# Side-chain changes in a minibinder against a Neocallimastigaceae EF-hand protein

The target was an EF-hand domain-containing protein from Neocallimastigaceae.

Target sequence: MATRAPISFLKPDGTLTDKLCHLLKEIFITFDKDQDGVLSREELKHYFSILSGVQLSEESLDLTMLMISGNIIGFTLTDFFSFYEYQTHHYYNETMKDLSRLYNQKTIQERLFT

Starting binder sequence: SVFVDVGKSPRMQRFFEENLKEILRKALPGASEEEIEELYNEFLRILEEKGSVEEAIKEMVRKIIKLIEEQ

The predicted pose of the binder on its target:
């Protein structure tokens, strides 16, 4: 298994490519139900439970939120990008799996790999 | 997504251990560096007492959340 993200995912400086950011922003907006610019704790729990297919424990959510955002209230868009930068850097197949659950392969290929 | 069993993942445990001071600085913006060092040392004591990295992280997370709520 490849341990390094494709160049379409991360820039040389380790930040997300613009193409990946655009897809992730669309996802963020979709799940930010009250459109307040923050994915609430409950919205994050719902989001990650959908992507993983299992109910997320409160402890796992707490730990991840503290590590990424420094709080247990919610993710801003910047926090959401930081999460995906970390995941893509260390577990890029998980980022591809997340995208595949939310977009068909044709869309991913066209928007991310061209 | 990596959210399943984050506390049991060796990579996530290592990330927590290596970045705990930065996590504390973000979560407790009013804390002095001396207070951050004291909290880090408390985590090391919990690690010794628990004998399990997973359980020590859980206890430290609960402590951090309580401190956030007291701000």

All structures and binding outcomes described here came from computational prediction, and none was measured.

## V6I/I23L

The first candidate changed binder Val6, a loop residue lying against target Ser60 and Leu63, and Ile23 in helix 1, which touched target Leu66 and Met67. The pair was predicted to weaken binding, so the starting design remained the running best. Both new side chains kept the old partners, and Ile6 also reached target Glu59, but binder Arg11 lost its hydrogen bonds to target His90 and Tyr91. The altered shapes may have shifted the binder slightly.

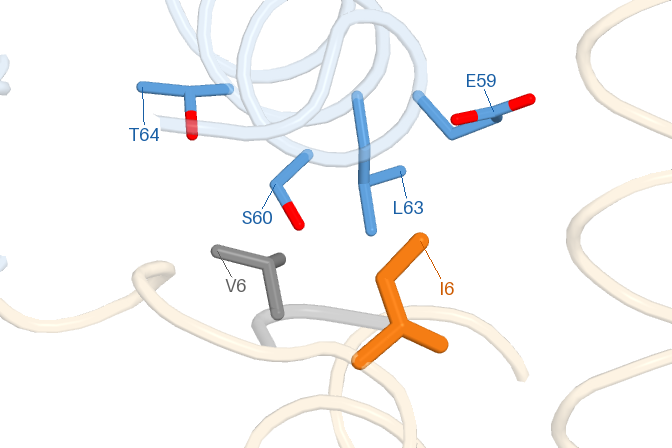
V6I is shown beside target Glu59, Ser60, Leu63 and Thr64, with the old side chain gray, the new one orange and target residues blue. The close-ups each come from a single predicted structure, whose polar contacts are dashed; the discussion ignores those that don't recur across predictions.

## I23R/K26P

In helix 1, Ile23, the binder's contact with target Leu66 and Met67, was replaced along with Lys26, which hydrogen-bonded to the backbone of target Ile68 and rested on Gly70. The calculation strongly disfavored this candidate and could not place it reliably. Arginine brings charge to a hydrophobic patch and proline disrupts helices, so either could have been responsible.

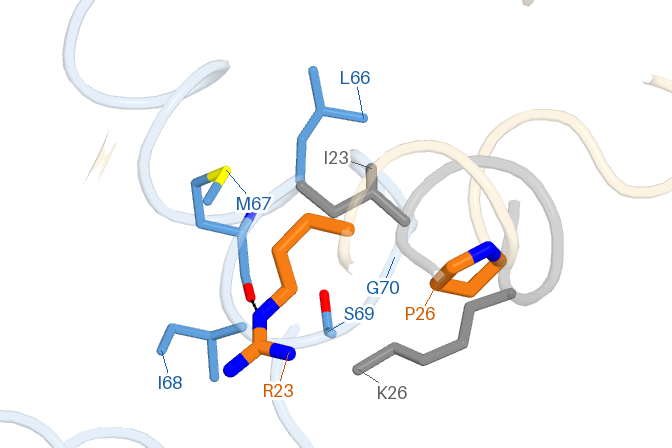
I23R/K26P is shown with target residues Leu66 through Gly70.

## F3Y/F15E

Binder Phe3, in the N-terminal loop, sat against target Phe48, Leu56, Thr64 and Phe83, while Phe15 in helix 1 covered target Met67 and Tyr86. Making both more polar was predicted to weaken binding greatly, and no dependable complex emerged. Burying a hydroxyl or a carboxylate on these largely nonpolar surfaces was probably costly.

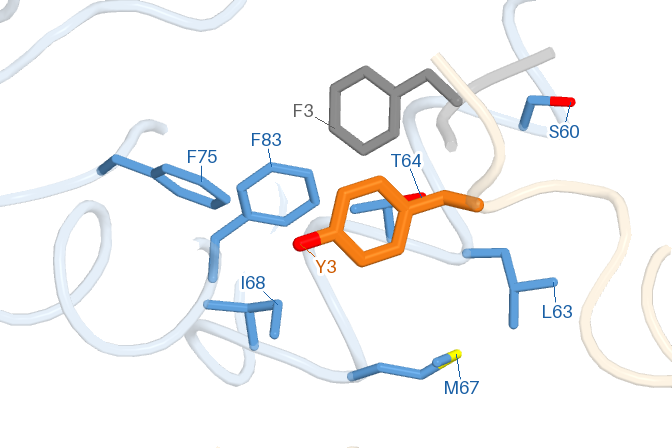
F3Y is overlaid on the earlier pose near target Thr64, Met67 and Phe83.

## V61P

Val61, in the binder's helix 3, touched target Leu66. Proline here was heavily disfavored by the calculation, leaving the binding pose uncertain. Because proline cannot donate a backbone hydrogen bond, it likely distorted a helix that presented several residues to the target.

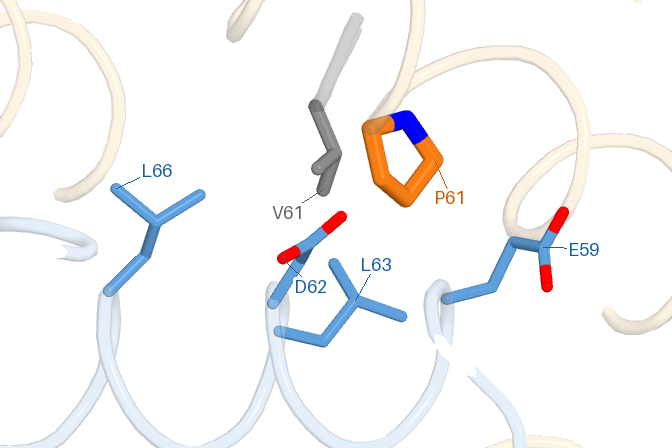
V61P is shown with target Glu59, Asp62, Leu63 and Leu66.

## F16V

Binder Phe16 in helix 1 lay against target Leu63. Shortening it to valine was predicted to weaken binding. Val16 only grazed Leu63, and binder Arg11 again lost its hydrogen bonds, although the binder's Val6 gained a backbone hydrogen bond with target Ser60. The larger side chain probably filled space that valine could not.

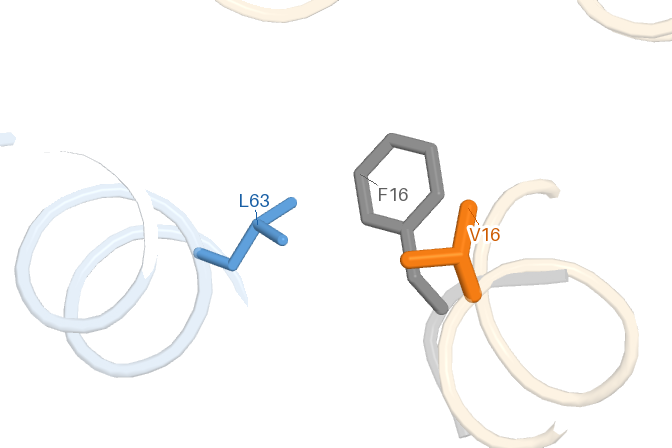
F16V is shown at target Leu63, with the old binder overlaid on the new pose.

## F15I

This candidate changed only binder Phe15, the ring on target Met67 and Tyr86. Predicted binding fell sharply, and the model found no reliable arrangement. Since isoleucine is also hydrophobic, the site appeared to need more than nonpolar character, perhaps the breadth of a flat ring.

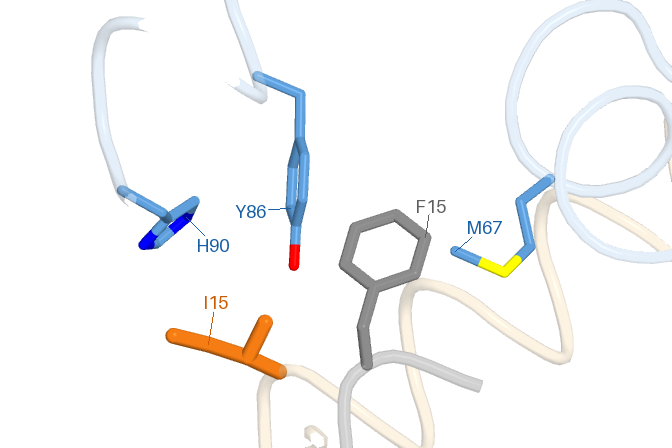
F15I is overlaid on the earlier pose beside target Met67, Tyr86 and His90.

## R11L/F16A

Arg11, in the binder's helix 1, both touched and hydrogen-bonded to target His90 and Tyr91; it was changed together with Phe16, the neighbor of target Leu63. The calculation disfavored the combination. Leu11 retained only Tyr91, and Ala16 still touched Leu63. Binder Lys58 lost its salt bridge to target Glu59, and binder Met12 left target Tyr86, suggesting that the interface had resettled around the smaller residues.

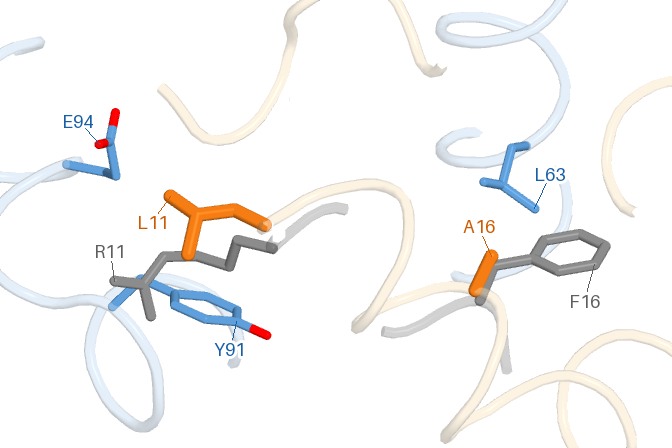
R11L/F16A is shown with target Leu63, Tyr91 and Glu94, with the old binder overlaid on the new pose.

## V6Y/R11L/F15M/I68A

These changes replaced binder Val6 (on target Ser60 and Leu63), Arg11 (on His90 and Tyr91), Phe15 (on Met67 and Tyr86) and Ile68 in helix 3 (just brushing Leu66). Together they were predicted to weaken binding severely, with no trustworthy pose. Loss of the Phe15 ring was a plausible cause, but it was not separated from the other changes.

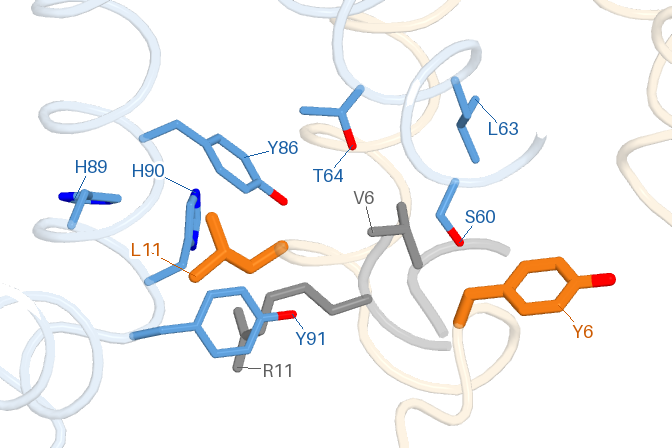
V6Y and R11L are overlaid on the earlier pose near target Ser60, Leu63, His90 and Tyr91.

## R11L

Here binder Arg11, the hydrogen-bonding partner of target His90 and Tyr91, was changed alone. Predicted binding was essentially unchanged, and the starting design was kept. Leu11 lay against both rings without hydrogen bonds, implying that those bonds were dispensable. This made F16A the likelier cause of the R11L/F16A result, and meant that losing Arg11's bonds was a poor explanation for earlier declines.

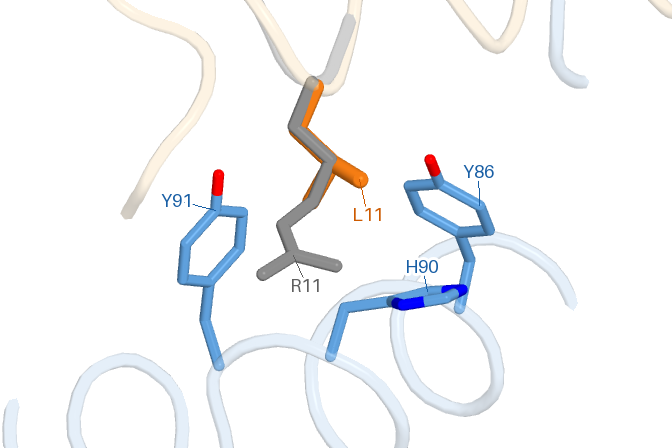
R11L is shown with target Tyr86, His90 and Tyr91.

## F15K/I23S/I65V/I68M

Binder Phe15 and Ile23 together covered target Leu66, Met67 and Tyr86; in helix 3, Ile65 touched target Asp62 and Ile72, and Ile68 grazed Leu66. The candidate replacing all four was strongly disfavored and could not be positioned with confidence. Lysine and serine probably stripped the hydrophobic cover from target Met67, though individual effects were unresolved.

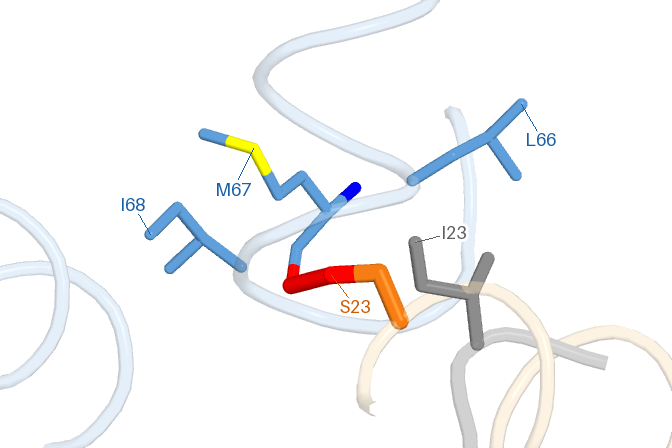
I23S is shown with target Leu66, Met67 and Ile68.

## S1R/F3L/F15V/A27R

Binder Ser1 touched target Phe48 and made backbone hydrogen bonds with Glu94 and Asp98. It was changed along with Phe3 (on target Phe48, Leu56, Thr64 and Phe83), Phe15 (on Met67 and Tyr86) and Ala27 in helix 1 (at the edge of Gly70). A large loss of binding was predicted, and the pose was again unreliable. Valine is branched like the isoleucine already tested at position 15, so that change alone might have sufficed.

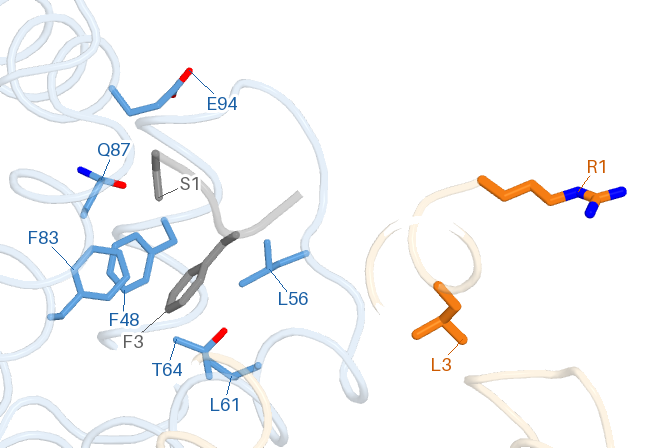
S1R and F3L are overlaid on the earlier pose near target Phe48, Leu56, Phe83 and Glu94.

## V4A/I64A

The binder's loop residue Val4 lightly touched target Ser52, Val54 and Leu56, and its Ile64 in helix 3 rested on target Leu66. The calculation disfavored the double alanine by a wide margin. Ala4 made only glancing contacts, Ala64 scarcely reached Leu66, and binder Arg11 lost its hydrogen bonds. Thinner packing on Leu66 may have contributed, but the contacts did not fully explain so large a decline.

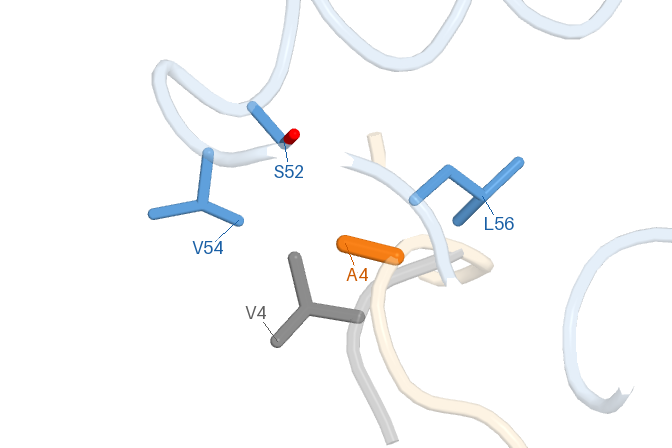
V4A is shown with target Ser52, Val54 and Leu56.

## K26R

Binder Lys26 hydrogen-bonded to the backbone of target Ile68 and touched Gly70. Arginine in its place was predicted to strengthen binding, and this candidate became the running best. Arg26 kept those interactions, added packing and a backbone hydrogen bond at target Ser69, and formed a salt bridge with Asp79. Its guanidinium group, which donates hydrogen bonds in several directions, likely suited the backbone carbonyls where this target helix ends.

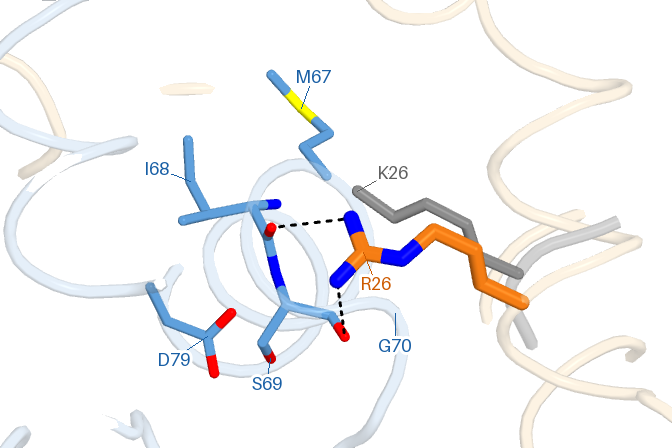
K26R is shown with target Ile68, Ser69, Gly70 and Asp79.

## G7F/I65V

Binder Gly7, in the loop, made marginal contact with target Leu63, and Ile65 touched target Asp62 and Ile72. The calculation favored this pair, which joined K26R in the running best. Phe7 lay on target Glu59 and Leu63, Val65 kept the old partners, and binder Val61 and Ile68 gained target Leu63 and Ile72, respectively. These gains apparently outweighed binder Phe3 leaving target Thr64 and Phe83, and the loss of binder Lys58's salt bridge. The added ring was a plausible contributor, although neither change was tested alone.

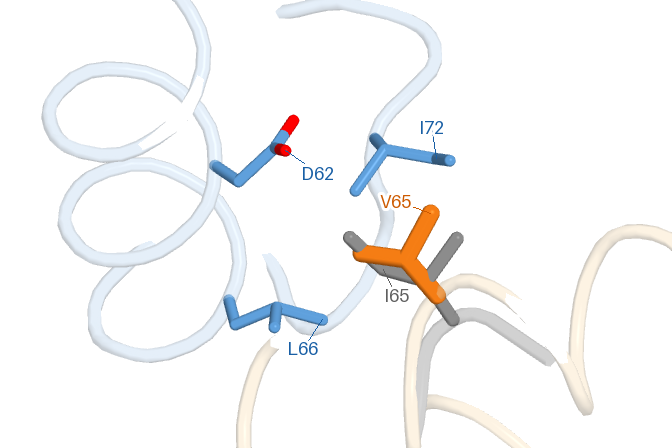
I65V is shown with target Asp62, Leu66 and Ile72.

## R11E/I57W

In the running best, binder Arg11 touched target Tyr86, His90 and Tyr91, hydrogen-bonding to the last two, while Ile57 in helix 3 met target Leu63. This candidate was predicted to bind much more weakly and was set aside. Glu11 only brushed Tyr91, and Trp57 made no lasting target contact. Tryptophan may have been too bulky to fit beside Leu63, but the two effects could not be separated.

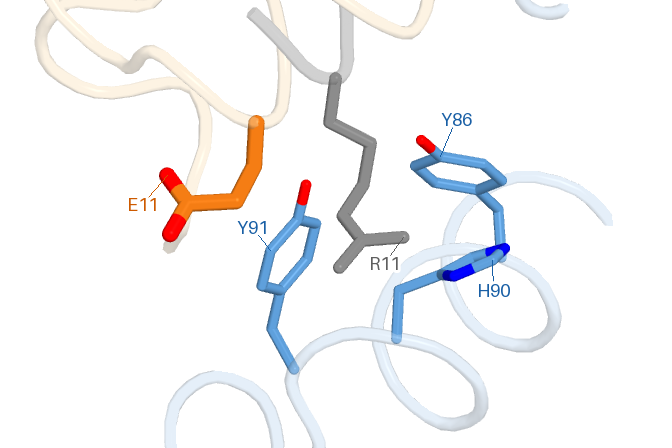
R11E is shown with target Tyr86, His90 and Tyr91.

## M12V

Met12, in the binder's helix 1, spanned target Met67 and Tyr86. Valine made no appreciable difference to predicted binding and was not adopted. Val12 kept Met67 but lost Tyr86, possibly at little cost because binder Phe15 also covered that ring.

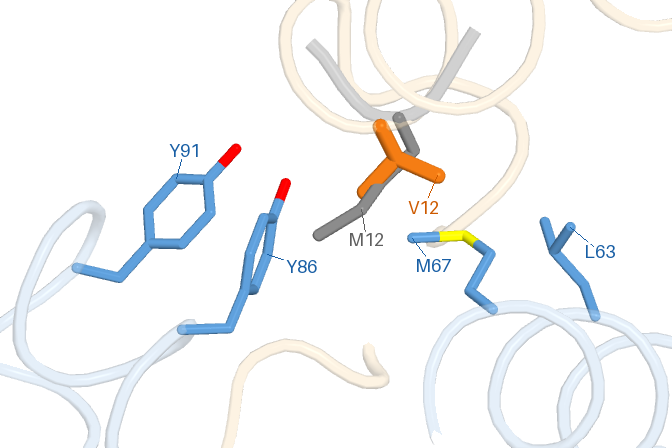
M12V is shown with target Leu63, Met67, Tyr86 and Tyr91.

## V2P/S9D/R11E/E55A

In the binder's loop, Val2 made a backbone hydrogen bond with target Gln87, and Ser9 grazed Tyr91. Binder Arg11 engaged target Tyr86, His90 and Tyr91, whereas Glu55 in helix 3 had no persistent target contact. Changing all four was predicted to strengthen binding, and the set was carried into the running best.

Pro2 settled against target Tyr91 and Glu94, and Asp9 hydrogen-bonded to Tyr91. Glu11 touched His90 and Tyr91 and hydrogen-bonded to His90, and both it and binder Met12 made backbone hydrogen bonds with target Tyr86. Ala55 stayed clear of the target. The carboxylates probably suited the tyrosine and histidine donors, though no single change could be credited. Glutamate at position 11 was evidently acceptable in this context, pointing toward I57W in the earlier pair.

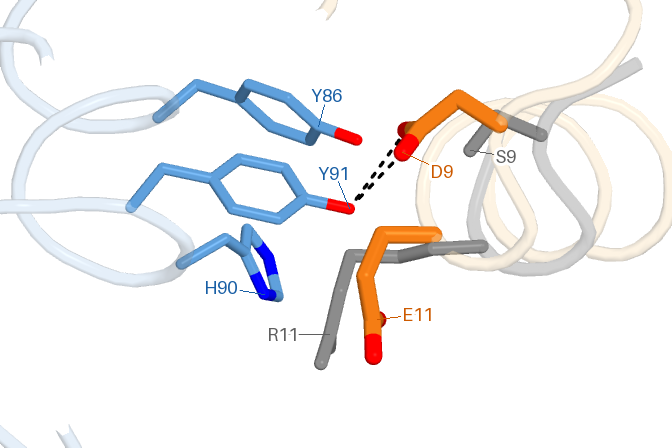
S9D and R11E are shown with target Tyr86, His90 and Tyr91.

## P2W/D9F/F15Y/V61H

This candidate replaced binder Pro2 (on target Tyr91 and Glu94), Asp9 (hydrogen-bonded to Tyr91), Phe15 (on Met67 and Tyr86) and Val61 (by now on Leu63). It was strongly disfavored by the calculation and was not kept. Trp2 spread onto target Phe83, Tyr86 and Gln87, His61 hydrogen-bonded to target Asp62, and Tyr15 kept the old partners. However, Phe9 could not hydrogen-bond to Tyr91, binder Met12 lost its bond to Tyr86, and binder Arg62 lost its salt bridge to target Glu59. The new contacts apparently did not offset these losses or the cost of placing polar groups beside hydrophobic residues.

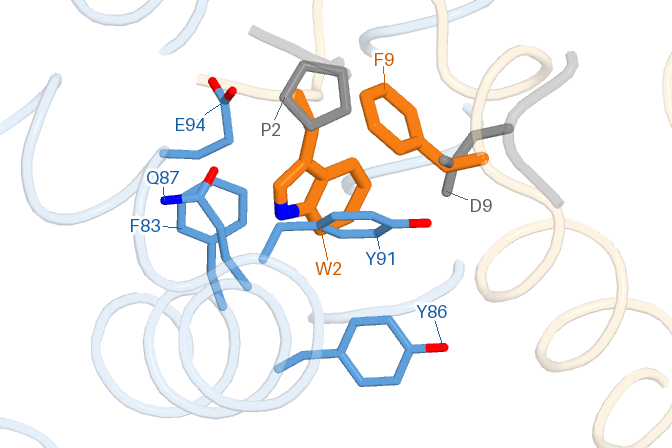
P2W and D9F are shown with target Phe83, Tyr86, Gln87, Tyr91 and Glu94.

## M12Y/F16L

Binder Met12 and Phe16 both touched target Leu63 and Met67 at this stage, and Met12 also engaged Tyr86. Replacing them left predicted binding about level, so the running best stood. Tyr12 kept the old contacts and added target Thr64, while Leu16 only skimmed Leu63. Extra bulk at position 12 may have compensated for less at position 16.

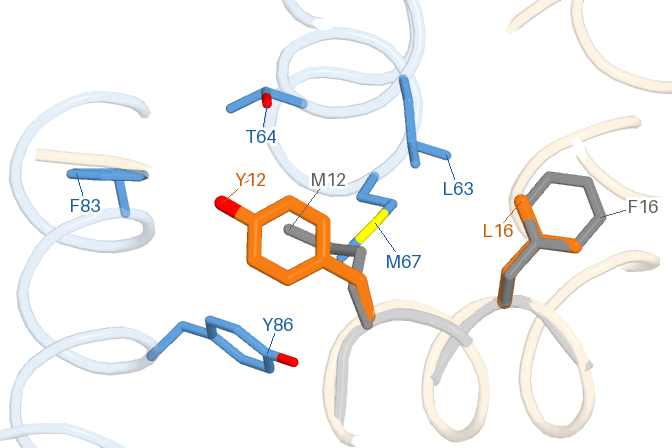
M12Y/F16L is shown with target Leu63, Thr64, Met67, Phe83 and Tyr86.

## Final design and interface requirements

The best design overall carried V2P/G7F/S9D/R11E/K26R/E55A/I65V. It was predicted to bind far more strongly than the starting design, and its interface was modelled with confidence.

Final binder sequence: SPFVDVFKDPEMQRFFEENLKEILRRALPGASEEEIEELYNEFLRILEEKGSVEAAIKEMVRKIVKLIEEQ

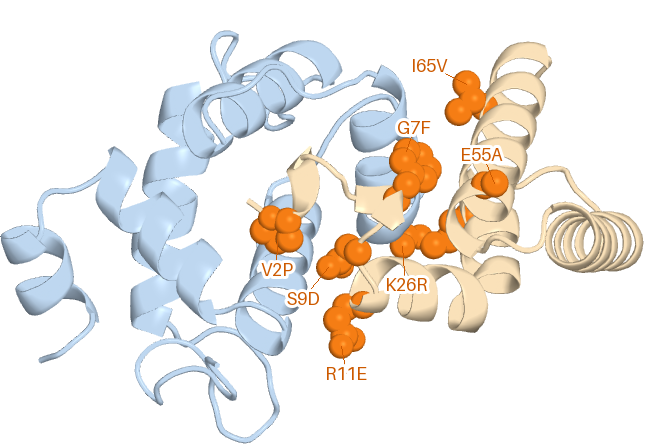
The final complex is shown with the target pale blue, the binder pale orange and the side chains that differ from the start as orange spheres.

The predictions favored a binder that covered the hydrophobic surface formed by target Leu63, Leu66, Met67 and Tyr86. Phenylalanine at binder position 15 was the clearest preference: every candidate replacing it was strongly disfavored, although only isoleucine was tested alone. Binder position 16 favored a large hydrophobic side chain, while position 12 tolerated a range of sizes. Binder Phe7, Ile23, Ile57, Val61 and Ile64 completed the cover, with Phe3 near target Phe83 and Val65 on Ile72, but support for most of these came from combined changes.

At the edges, the predictions favored arginine at binder position 26, whose hydrogen bonds to the backbone of target Ile68 and Ser69 persisted in the final model, although the Asp79 salt bridge did not. Beside target His90 and Tyr91, binder Pro2, Asp9 and Glu11 were favored as part of a group, and position 11 did not need a positive charge. The calculations argued against proline within the contacting helices, charged or polar groups on the hydrophobic patch, trimming its covering residues to alanine, and adding bulky rings to helix 3.